A nanobody against a Salinisphaera DUF86 protein

The starting design was a 125-residue nanobody that sat on a mostly helical face of its target, a DUF86 domain-containing protein from Salinisphaera. All structures and binding effects described here were inferred by computation, not observed.

Target: MTRRPETYIYDALQAANAIEAFVVGQGYADYQESALLRSAVERQFEIIGEALNRLRQLDVELFARVRGGRQAIGLRNILIHGYASVDDAIVWATLEQDLPLMQVDLETLIASNPSDQ

Starting nanobody: EVQLQASGGGFVQPGGSLRLSCAASGYTKRFAVMGWFRQAPGKEREFVSAIVTEGGGTTYYADSVKGRFTISRDNSKNTVYLQMNSLRAEDTATYYCAPAGLFAIFFGEVYSPYWGQGTQVTVSS

Predicted starting complex, target first:
């Protein structure tokens, strides 16, 4: 049975891009006030963490090239494990500060293999 | 774009104190969490402390500085401070301020597009 790391890289990137789209033109105050937006963002972080966890299981060297990969898996575990609220400021700070760097790395990994795509 | 400027470094003897400040330019962007980071020569940049900028102002500290350093914020000036007491030689580093997230606070990974100038802290007998 054949599994390809590109699938998980692509899934993580698509979820990251969805978060960006959800928060366009919005600030932390908007995030704080919208349970719908918080739920949507949290779901996408769960998808990111799951995709990266599967990438780590399949190809640890490719996984290691994604900045924040372990931390995204950790965030997913927090989000799934506890219905007690995650600190919204921390989630917002993560999408604001850490997610763009992860997106660049995911994009680079997809682009850096043009002959086998 | 936002620029973050750290200041207040200097030379100090072991056991001494310094207070660093971090000012942001380009006021339209407010970060939900602000942090202090440091880099000693030949070492990787590491997390020092962070503060949530809204609500109760929750604070976080690296184990190496707990009980000696205190982070605070003056919202009226959009400024974050780091009070450093009981300084030791191992605290010698260039100190930077930057937005912080879960990755820096809980996992110690440090990267930011917002690195500004650092301020040098030298602790020497």
């Amino acid at each position: 049975m054949t599994r390809r790391p590109e699938t998980y890289i692509y899934d993580a990137l698509q979820a990251a891009n969805a978060i960006e789209a959800f928060v366009v033109g919005q600030g932390y105050a908007d995030y704080q006030e919208s349970a719908l937006l918080r739920s949507a963002v949290e779901r996408q972080f769960e998808i990111i963490g799951e995709a990266l966890n599967r990438l780590r299981q399949l190809d640890v060297e490719l996984f290691a090239r994604v900045r924040g990969g372990r931390q995204a898996i950790g965030l997913r575990n927090i989000l799934i494990h506890g219905y007690a609220s995650v600190d919204d400021a921390i989630v917002w700070a993560t999408l604001e500060q850490d997610l763009p760097l992860m997106q660049v790395d995911l994009e680079t990994l997809i682009a850096s293999n043009p002959s086998d795509q | 774009e936002v620029q973050l400027q750290a200041s207040g470094g200097g030379f100090v003897q072991p056991g001494g104190s310094l207070r660093l400040s971090c000012a942001a330019s380009g006021y339209t962007k407010r970060f939900a969490v602000m942090g202090w980071f440091r880099q000693a020569p030949g070492k990787e940049r590491e997390f020092v402390s962070a503060i949530v900028t809204e609500g109760g102002g929750t604070t976080y500290y690296a184990d190496s500085v707990k009980g000696r350093f205190t982070i605070s914020r003056d919202n009226s000036k959009n400024t974050v401070y780091l009070q450093m007491n009981s300084l030791r030689a191992e605290d010698t580093a260039t100190y930077y301020c930057a937005p912080a997230g879960l990755f820096a606070i809980f996992f110690g990974e440090v990267y930011s597009p917002y690195w500004g100038q650092g301020t040098q802290v030298t602790v020497s007998s």

Residues are numbered sequentially along each chain, not by an antibody scheme. In the binder's CDR3, Leu102 lay against target Leu75, Ile90 and Thr94, while Phe103 sat among target Gly68, Gln71, Thr94, Asp98 and Met102. CDR1 rested on target Tyr28, Ala89 and Ala93, and its Lys29 formed a salt bridge with target Glu96. Each mutant was compared with its parent, the best design so far.

Applied to this binder, Glu109Asp+Tyr111Arg in CDR3 was predicted to benefit binding. The shorter Asp109 still touched target Gln71 but lost glutamate's hydrogen bond to it and the salt bridge to target Arg70. Arg111 gave up target Leu101 and lay beside the like-charged target Arg67. Binder Val33 and Phe107 gained packing on target Ile90 and Gly74, respectively, but the contacts did not clearly explain the improvement. This mutant became the parent.

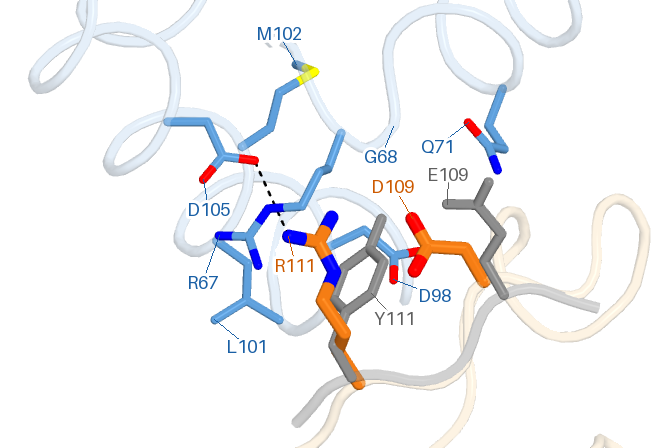
Glu109Asp+Tyr111Arg, with old side chains gray, new ones orange, and target residues including Arg67, Gln71 and Asp105 blue. Throughout, dashed lines are the polar contacts of just the one model drawn; some don't hold up in repeat predictions, and the text doesn't count them.

According to the model, Pro99Asn+Phe103Arg in CDR3 likely diminished binding greatly. Pro99 had rested on target Gln97, and Phe103 had filled the site between target Gln71 and Met102. The mutant could not be placed reliably. Losing proline's rigidity or putting a charge in the ring's place could each have been responsible.

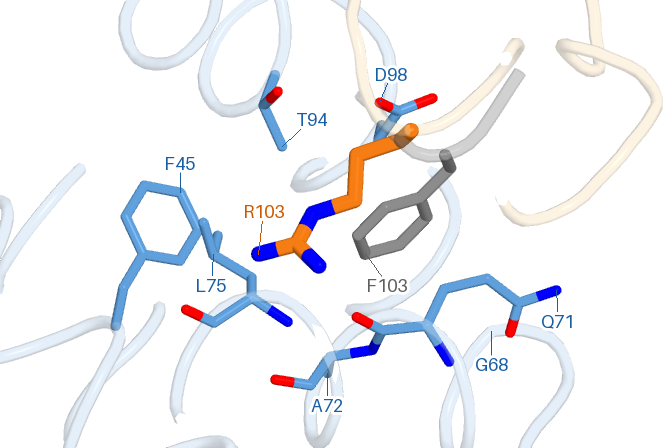
Phe103Arg overlaid on the parent's pose, near target Gln71, Thr94 and Asp98.

Phe103Tyr was evaluated next and gave a looser predicted binder than the parent. Phenylalanine had touched target Gly68, Gln71, Ala72, Thr94, Asp98 and Met102, with a backbone hydrogen bond to Asp98. Tyrosine kept only Gln71, suggesting that the extra hydroxyl fitted poorly in this parent.

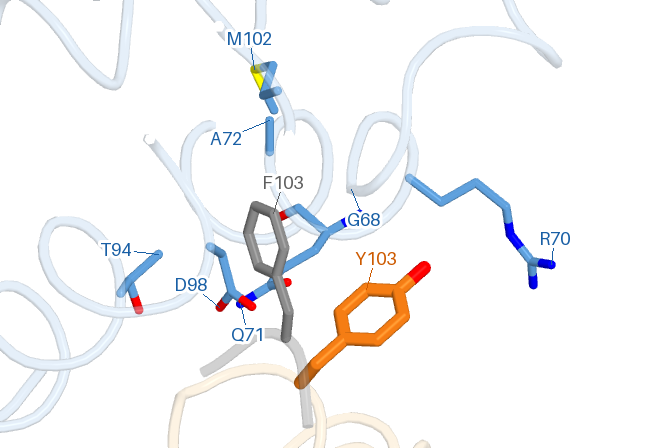
Phe103Tyr among target Gly68, Gln71, Asp98 and Met102.

For Ala32Tyr+Pro99Leu, the prediction was greatly weakened binding. Ala32 in CDR1 had lain against target Tyr28, and Pro99 against target Gln97, but no dependable arrangement emerged for the mutant. Tyrosine may have crowded a small space, or leucine may have altered the base of CDR3.

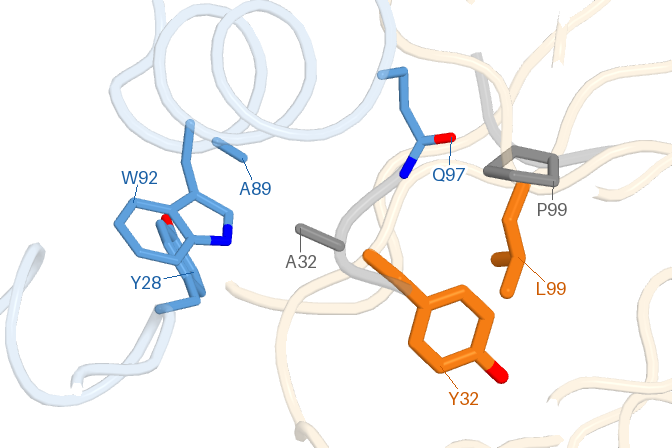
Ala32Tyr+Pro99Leu overlaid on the parent's pose, near target Tyr28, Ala89, Trp92 and Gln97.

Leu102Phe+Phe103Ile left the binder's modelled hold looser. Phe102 kept leucine's contacts and also reached target Gly74 and Ile78. Ile103, however, retained only packing on target Gln71 and Asp98, and binder Lys29 lost its salt bridge. These losses seemed to outweigh the larger ring's reach at 102.

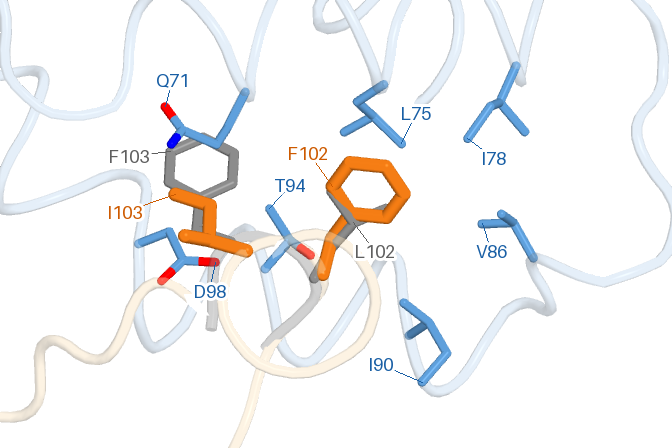
Leu102Phe+Phe103Ile beside target Gln71, Leu75, Ile78 and Asp98.

The Pro99Tyr+Phe107Thr change was predicted to hurt binding badly. It removed the proline on target Gln97 and the CDR3 ring on target Gln71 and Gly74, and the complex became uncertain. Pro99 had again been replaced in a heavy loss, though never alone, so its share was unknown.

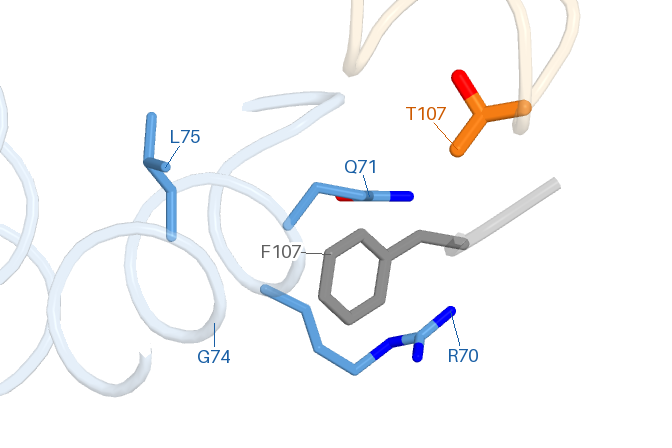
Phe107Thr overlaid on the parent's pose, near target Arg70, Gln71 and Gly74.

In this binder, Leu102Lys was predicted to be highly detrimental. Leucine had nestled against target Leu75, Ile90 and Thr94, whereas the lysine mutant found no convincing placement. Burying a charge in this largely nonpolar patch probably cost too much.

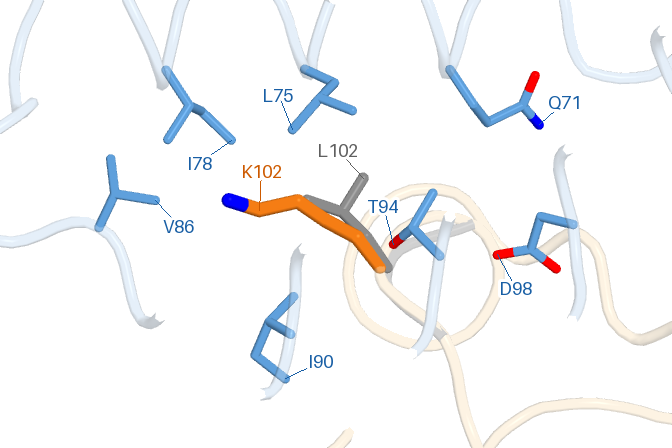
Leu102Lys with target Leu75, Ile78, Ile90 and Thr94.

The model indicated that Thr58Ile+Phe103Tyr likely reduced binding sharply. Thr58 in CDR2 had only grazed target Asp87, while Phe103 had been well seated, and the mutant's position was unresolved. Because Phe103Tyr alone had cost less, the nonpolar isoleucine may have added a penalty.

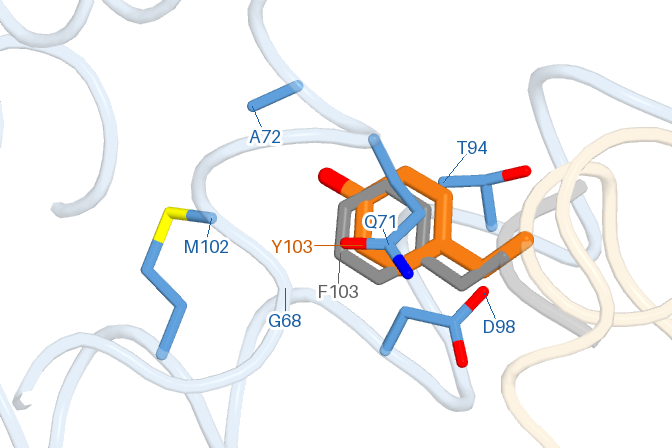
Phe103Tyr with target Gln71, Ala72, Thr94 and Asp98.

Evaluating Phe103Tyr+Asp109Thr gave a binder expected to be looser than the parent. Both original residues had touched target Gln71, and the mutant yielded no trustworthy contacts to compare. Trading aspartate for neutral threonine did not rescue the tyrosine.

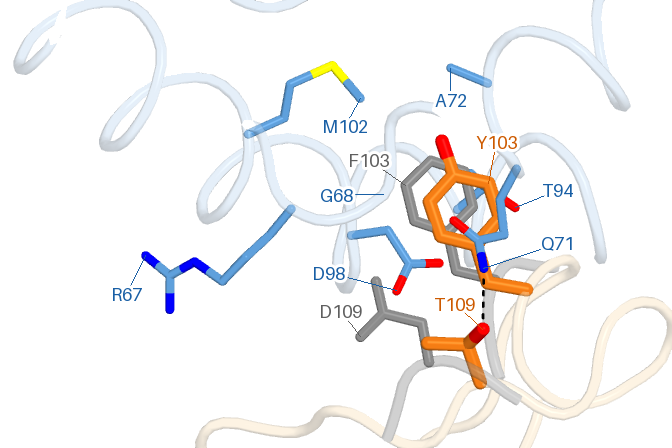
Phe103Tyr+Asp109Thr near target Arg67, Gln71 and Asp98.

With Leu102Glu, the computed verdict was weakened binding. Glutamate preserved the packing on target Leu75, Ile90 and Thr94 and the backbone hydrogen bond to Thr94, and binder Phe107 even gained target Ile78. The likely cost was stripping water from a carboxylate: keeping the same neighbours does not guarantee suitable chemistry.

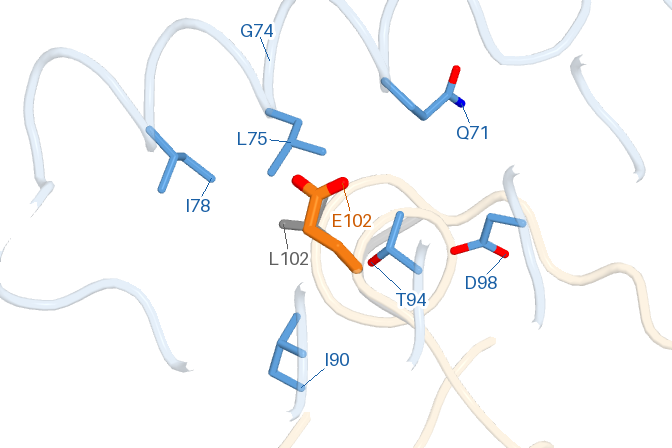
Leu102Glu among target Leu75, Ile90 and Thr94.

Leu102Phe+Phe103Tyr left the predicted hold tighter. Phe102 added target Gly74, Ile78 and Val86 to leucine's contacts, and Tyr103 now kept everything phenylalanine had touched, along with the backbone hydrogen bond to target Asp98. Since Phe103Tyr alone had been harmful, the ring at 102 apparently filled the nonpolar patch better and helped tyrosine settle. Both substitutions were carried forward.

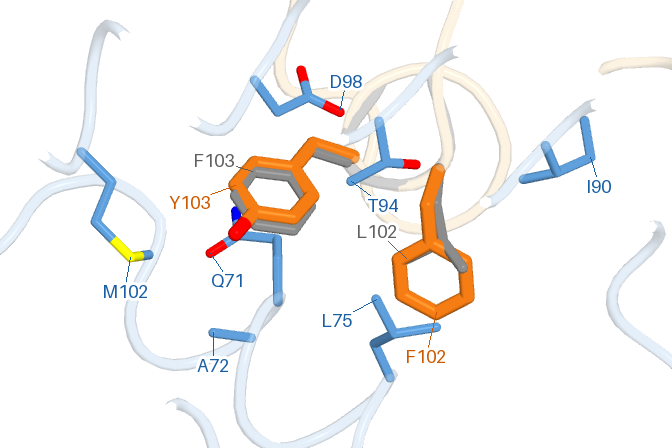
Leu102Phe+Phe103Tyr with target Gln71, Leu75, Ile90, Thr94 and Asp98.

The Ala32Asn+Ile105Val change hurt predicted binding. Asn32 stayed on target Tyr28 and added a hydrogen bond to the backbone of target Ala89, while CDR3 residue 105 only brushed target Ile90 before and after. The new bond may not have repaid the burial of a polar amide, but neither substitution was isolated.

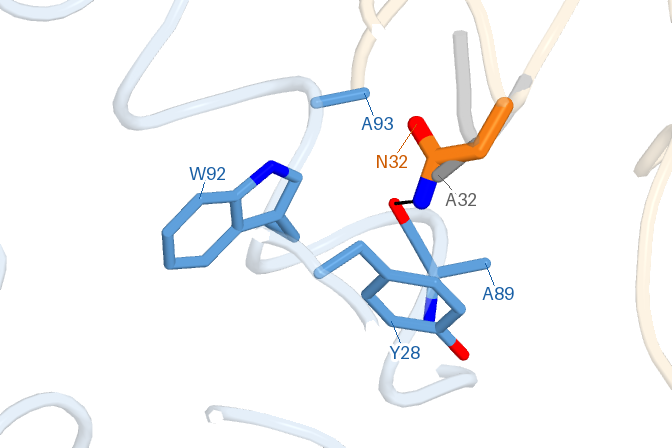
Ala32Asn beside target Tyr28, Ala89, Trp92 and Ala93.

Applied to this parent, Tyr103Val was predicted to be very detrimental. Valine reached only target Gln71 and Asp98, without the backbone hydrogen bond. Binder Phe102 also lost target Val86, and binder Arg111 its packing on target Arg67. As with isoleucine, a branched aliphatic side chain seemed unable to replace the ring.

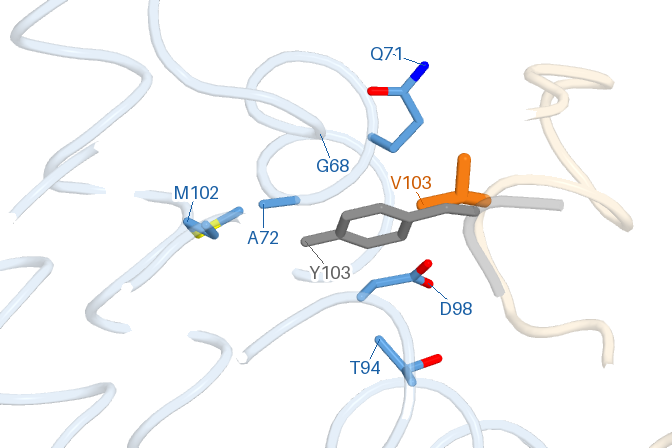
Tyr103Val among target Gly68, Gln71, Asp98 and Met102.

By the model's account, Phe102Ile+Tyr114Asp likely diminished binding greatly. Ile102 fell back to leucine's old contacts, giving up target Gly74, Ile78 and Val86. At the end of CDR3, residue 114 lost its faint touch on target Gln97, and binder Asp109 lost a hydrogen bond that it had made to target Gln71 in the parent. Poorer filling at 102 was a plausible cause, though the new charge could have contributed.

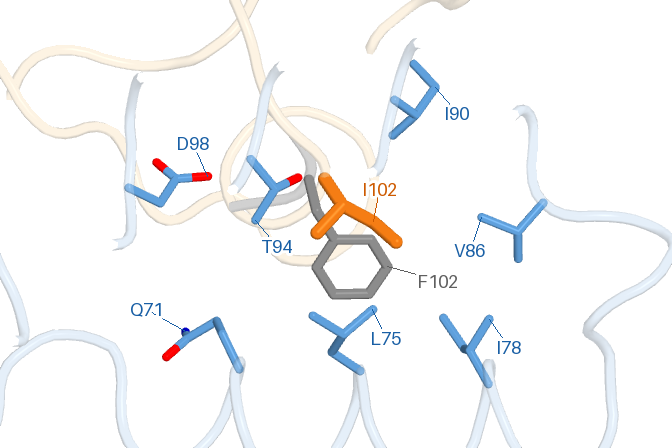
Phe102Ile with target Leu75, Ile78, Val86 and Ile90.

When Phe107Tyr was evaluated, the result was a tighter predicted binder. The ring stayed on target Gln71 but left Gly74, and binder Phe102 lost target Val86, so the contacts did not account for the gain. A hydroxyl may simply have suited these partly polar surroundings. Tyr107 joined the parent.

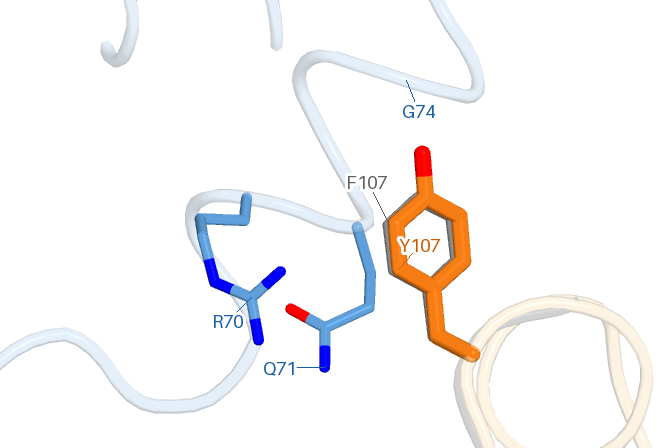
Phe107Tyr beside target Arg70, Gln71 and Gly74.

For Glu54Ala in CDR2, predicted binding was about unchanged. Glutamate had skimmed target Tyr28 and Gln32, and alanine rested against Tyr28. The charge appeared to matter little, and the parent kept Glu54.

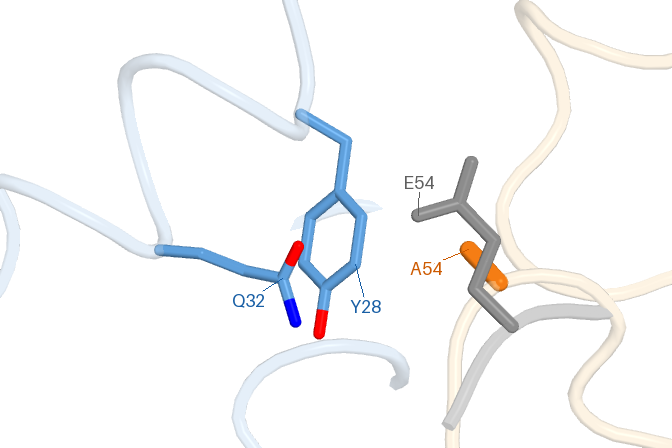
Glu54Ala near target Tyr28 and Gln32.

Tyr114Gln left the computed hold tighter. Neither side chain touched the target consistently, so any benefit was presumably indirect, perhaps through the shape of CDR3. Gln114 was retained.

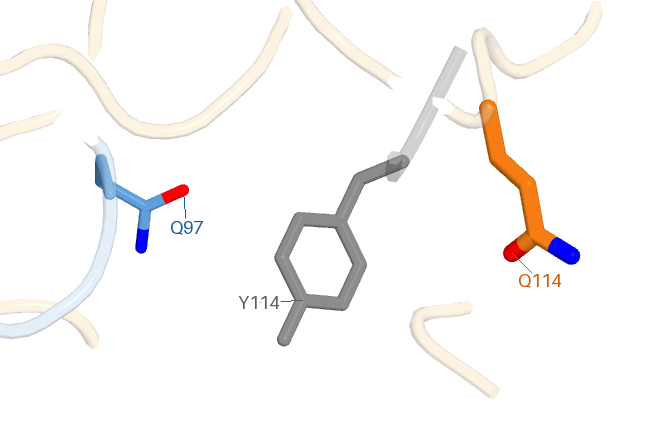
Tyr114Gln with target Gln97.

The Tyr107Leu change was predicted to hurt binding severely. Leucine still touched target Gln71, and binder Glu54 gained packing on target Tyr28. Yet other contacts present in this parent disappeared: binder Phe102's backbone hydrogen bond to target Asp98, Tyr103's packing on target Met102, and Arg111's salt bridge to target Asp105. The ring at 107 may therefore have braced the whole loop.

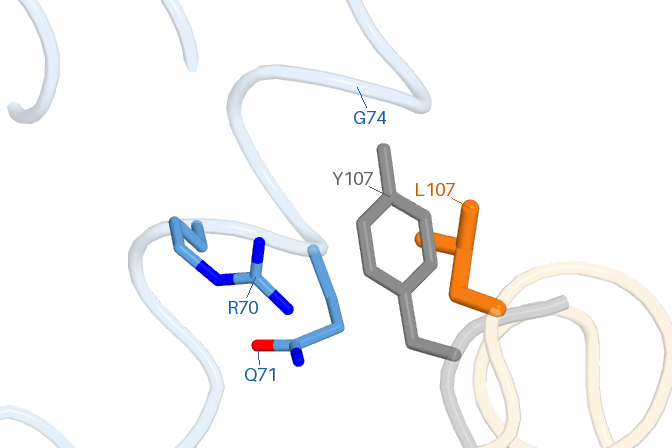
Tyr107Leu beside target Arg70, Gln71 and Gly74.

The best design carried Leu102Phe+Phe103Tyr+Phe107Tyr+Glu109Asp+Tyr111Arg+Tyr114Gln. It was predicted to bind far better than the start, with a confidently modelled interface.

Final nanobody: EVQLQASGGGFVQPGGSLRLSCAASGYTKRFAVMGWFRQAPGKEREFVSAIVTEGGGTTYYADSVKGRFTISRDNSKNTVYLQMNSLRAEDTATYYCAPAGFYAIFYGDVRSPQWGQGTQVTVSS

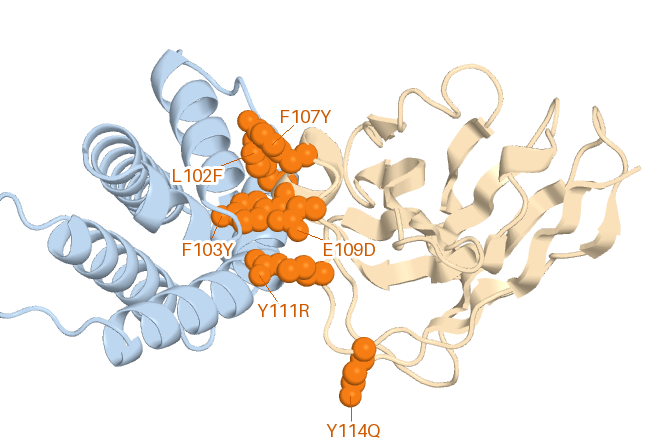
The final complex, with the target pale blue, the binder pale orange, and side chains that differ from the start as orange spheres.

Overall, the predictions favored neighbouring aromatic rings at binder positions 102 and 103. Phenylalanine at 102 covered target Gly74, Leu75, Ile78, Ile90 and Thr94, where either charge was disfavored. Position 103 needed a ring between target Gln71 and Met102, with tyrosine succeeding only beside Phe102 and branched aliphatic residues faring poorly. Backbone hydrogen bonds to target Thr94 and Asp98 accompanied this packing.

Around that core, the predictions favored tyrosine at binder position 107 over phenylalanine and especially leucine, Asp109 and Arg111 as a pair facing target Gln71 and Asp105, and glutamine over tyrosine at 114. Binder position 54 tolerated alanine. The safer course was to preserve binder Lys29's salt bridge to target Glu96 and to keep the binder's small Ala32 and rigid Pro99, although those two were only ever replaced alongside other substitutions.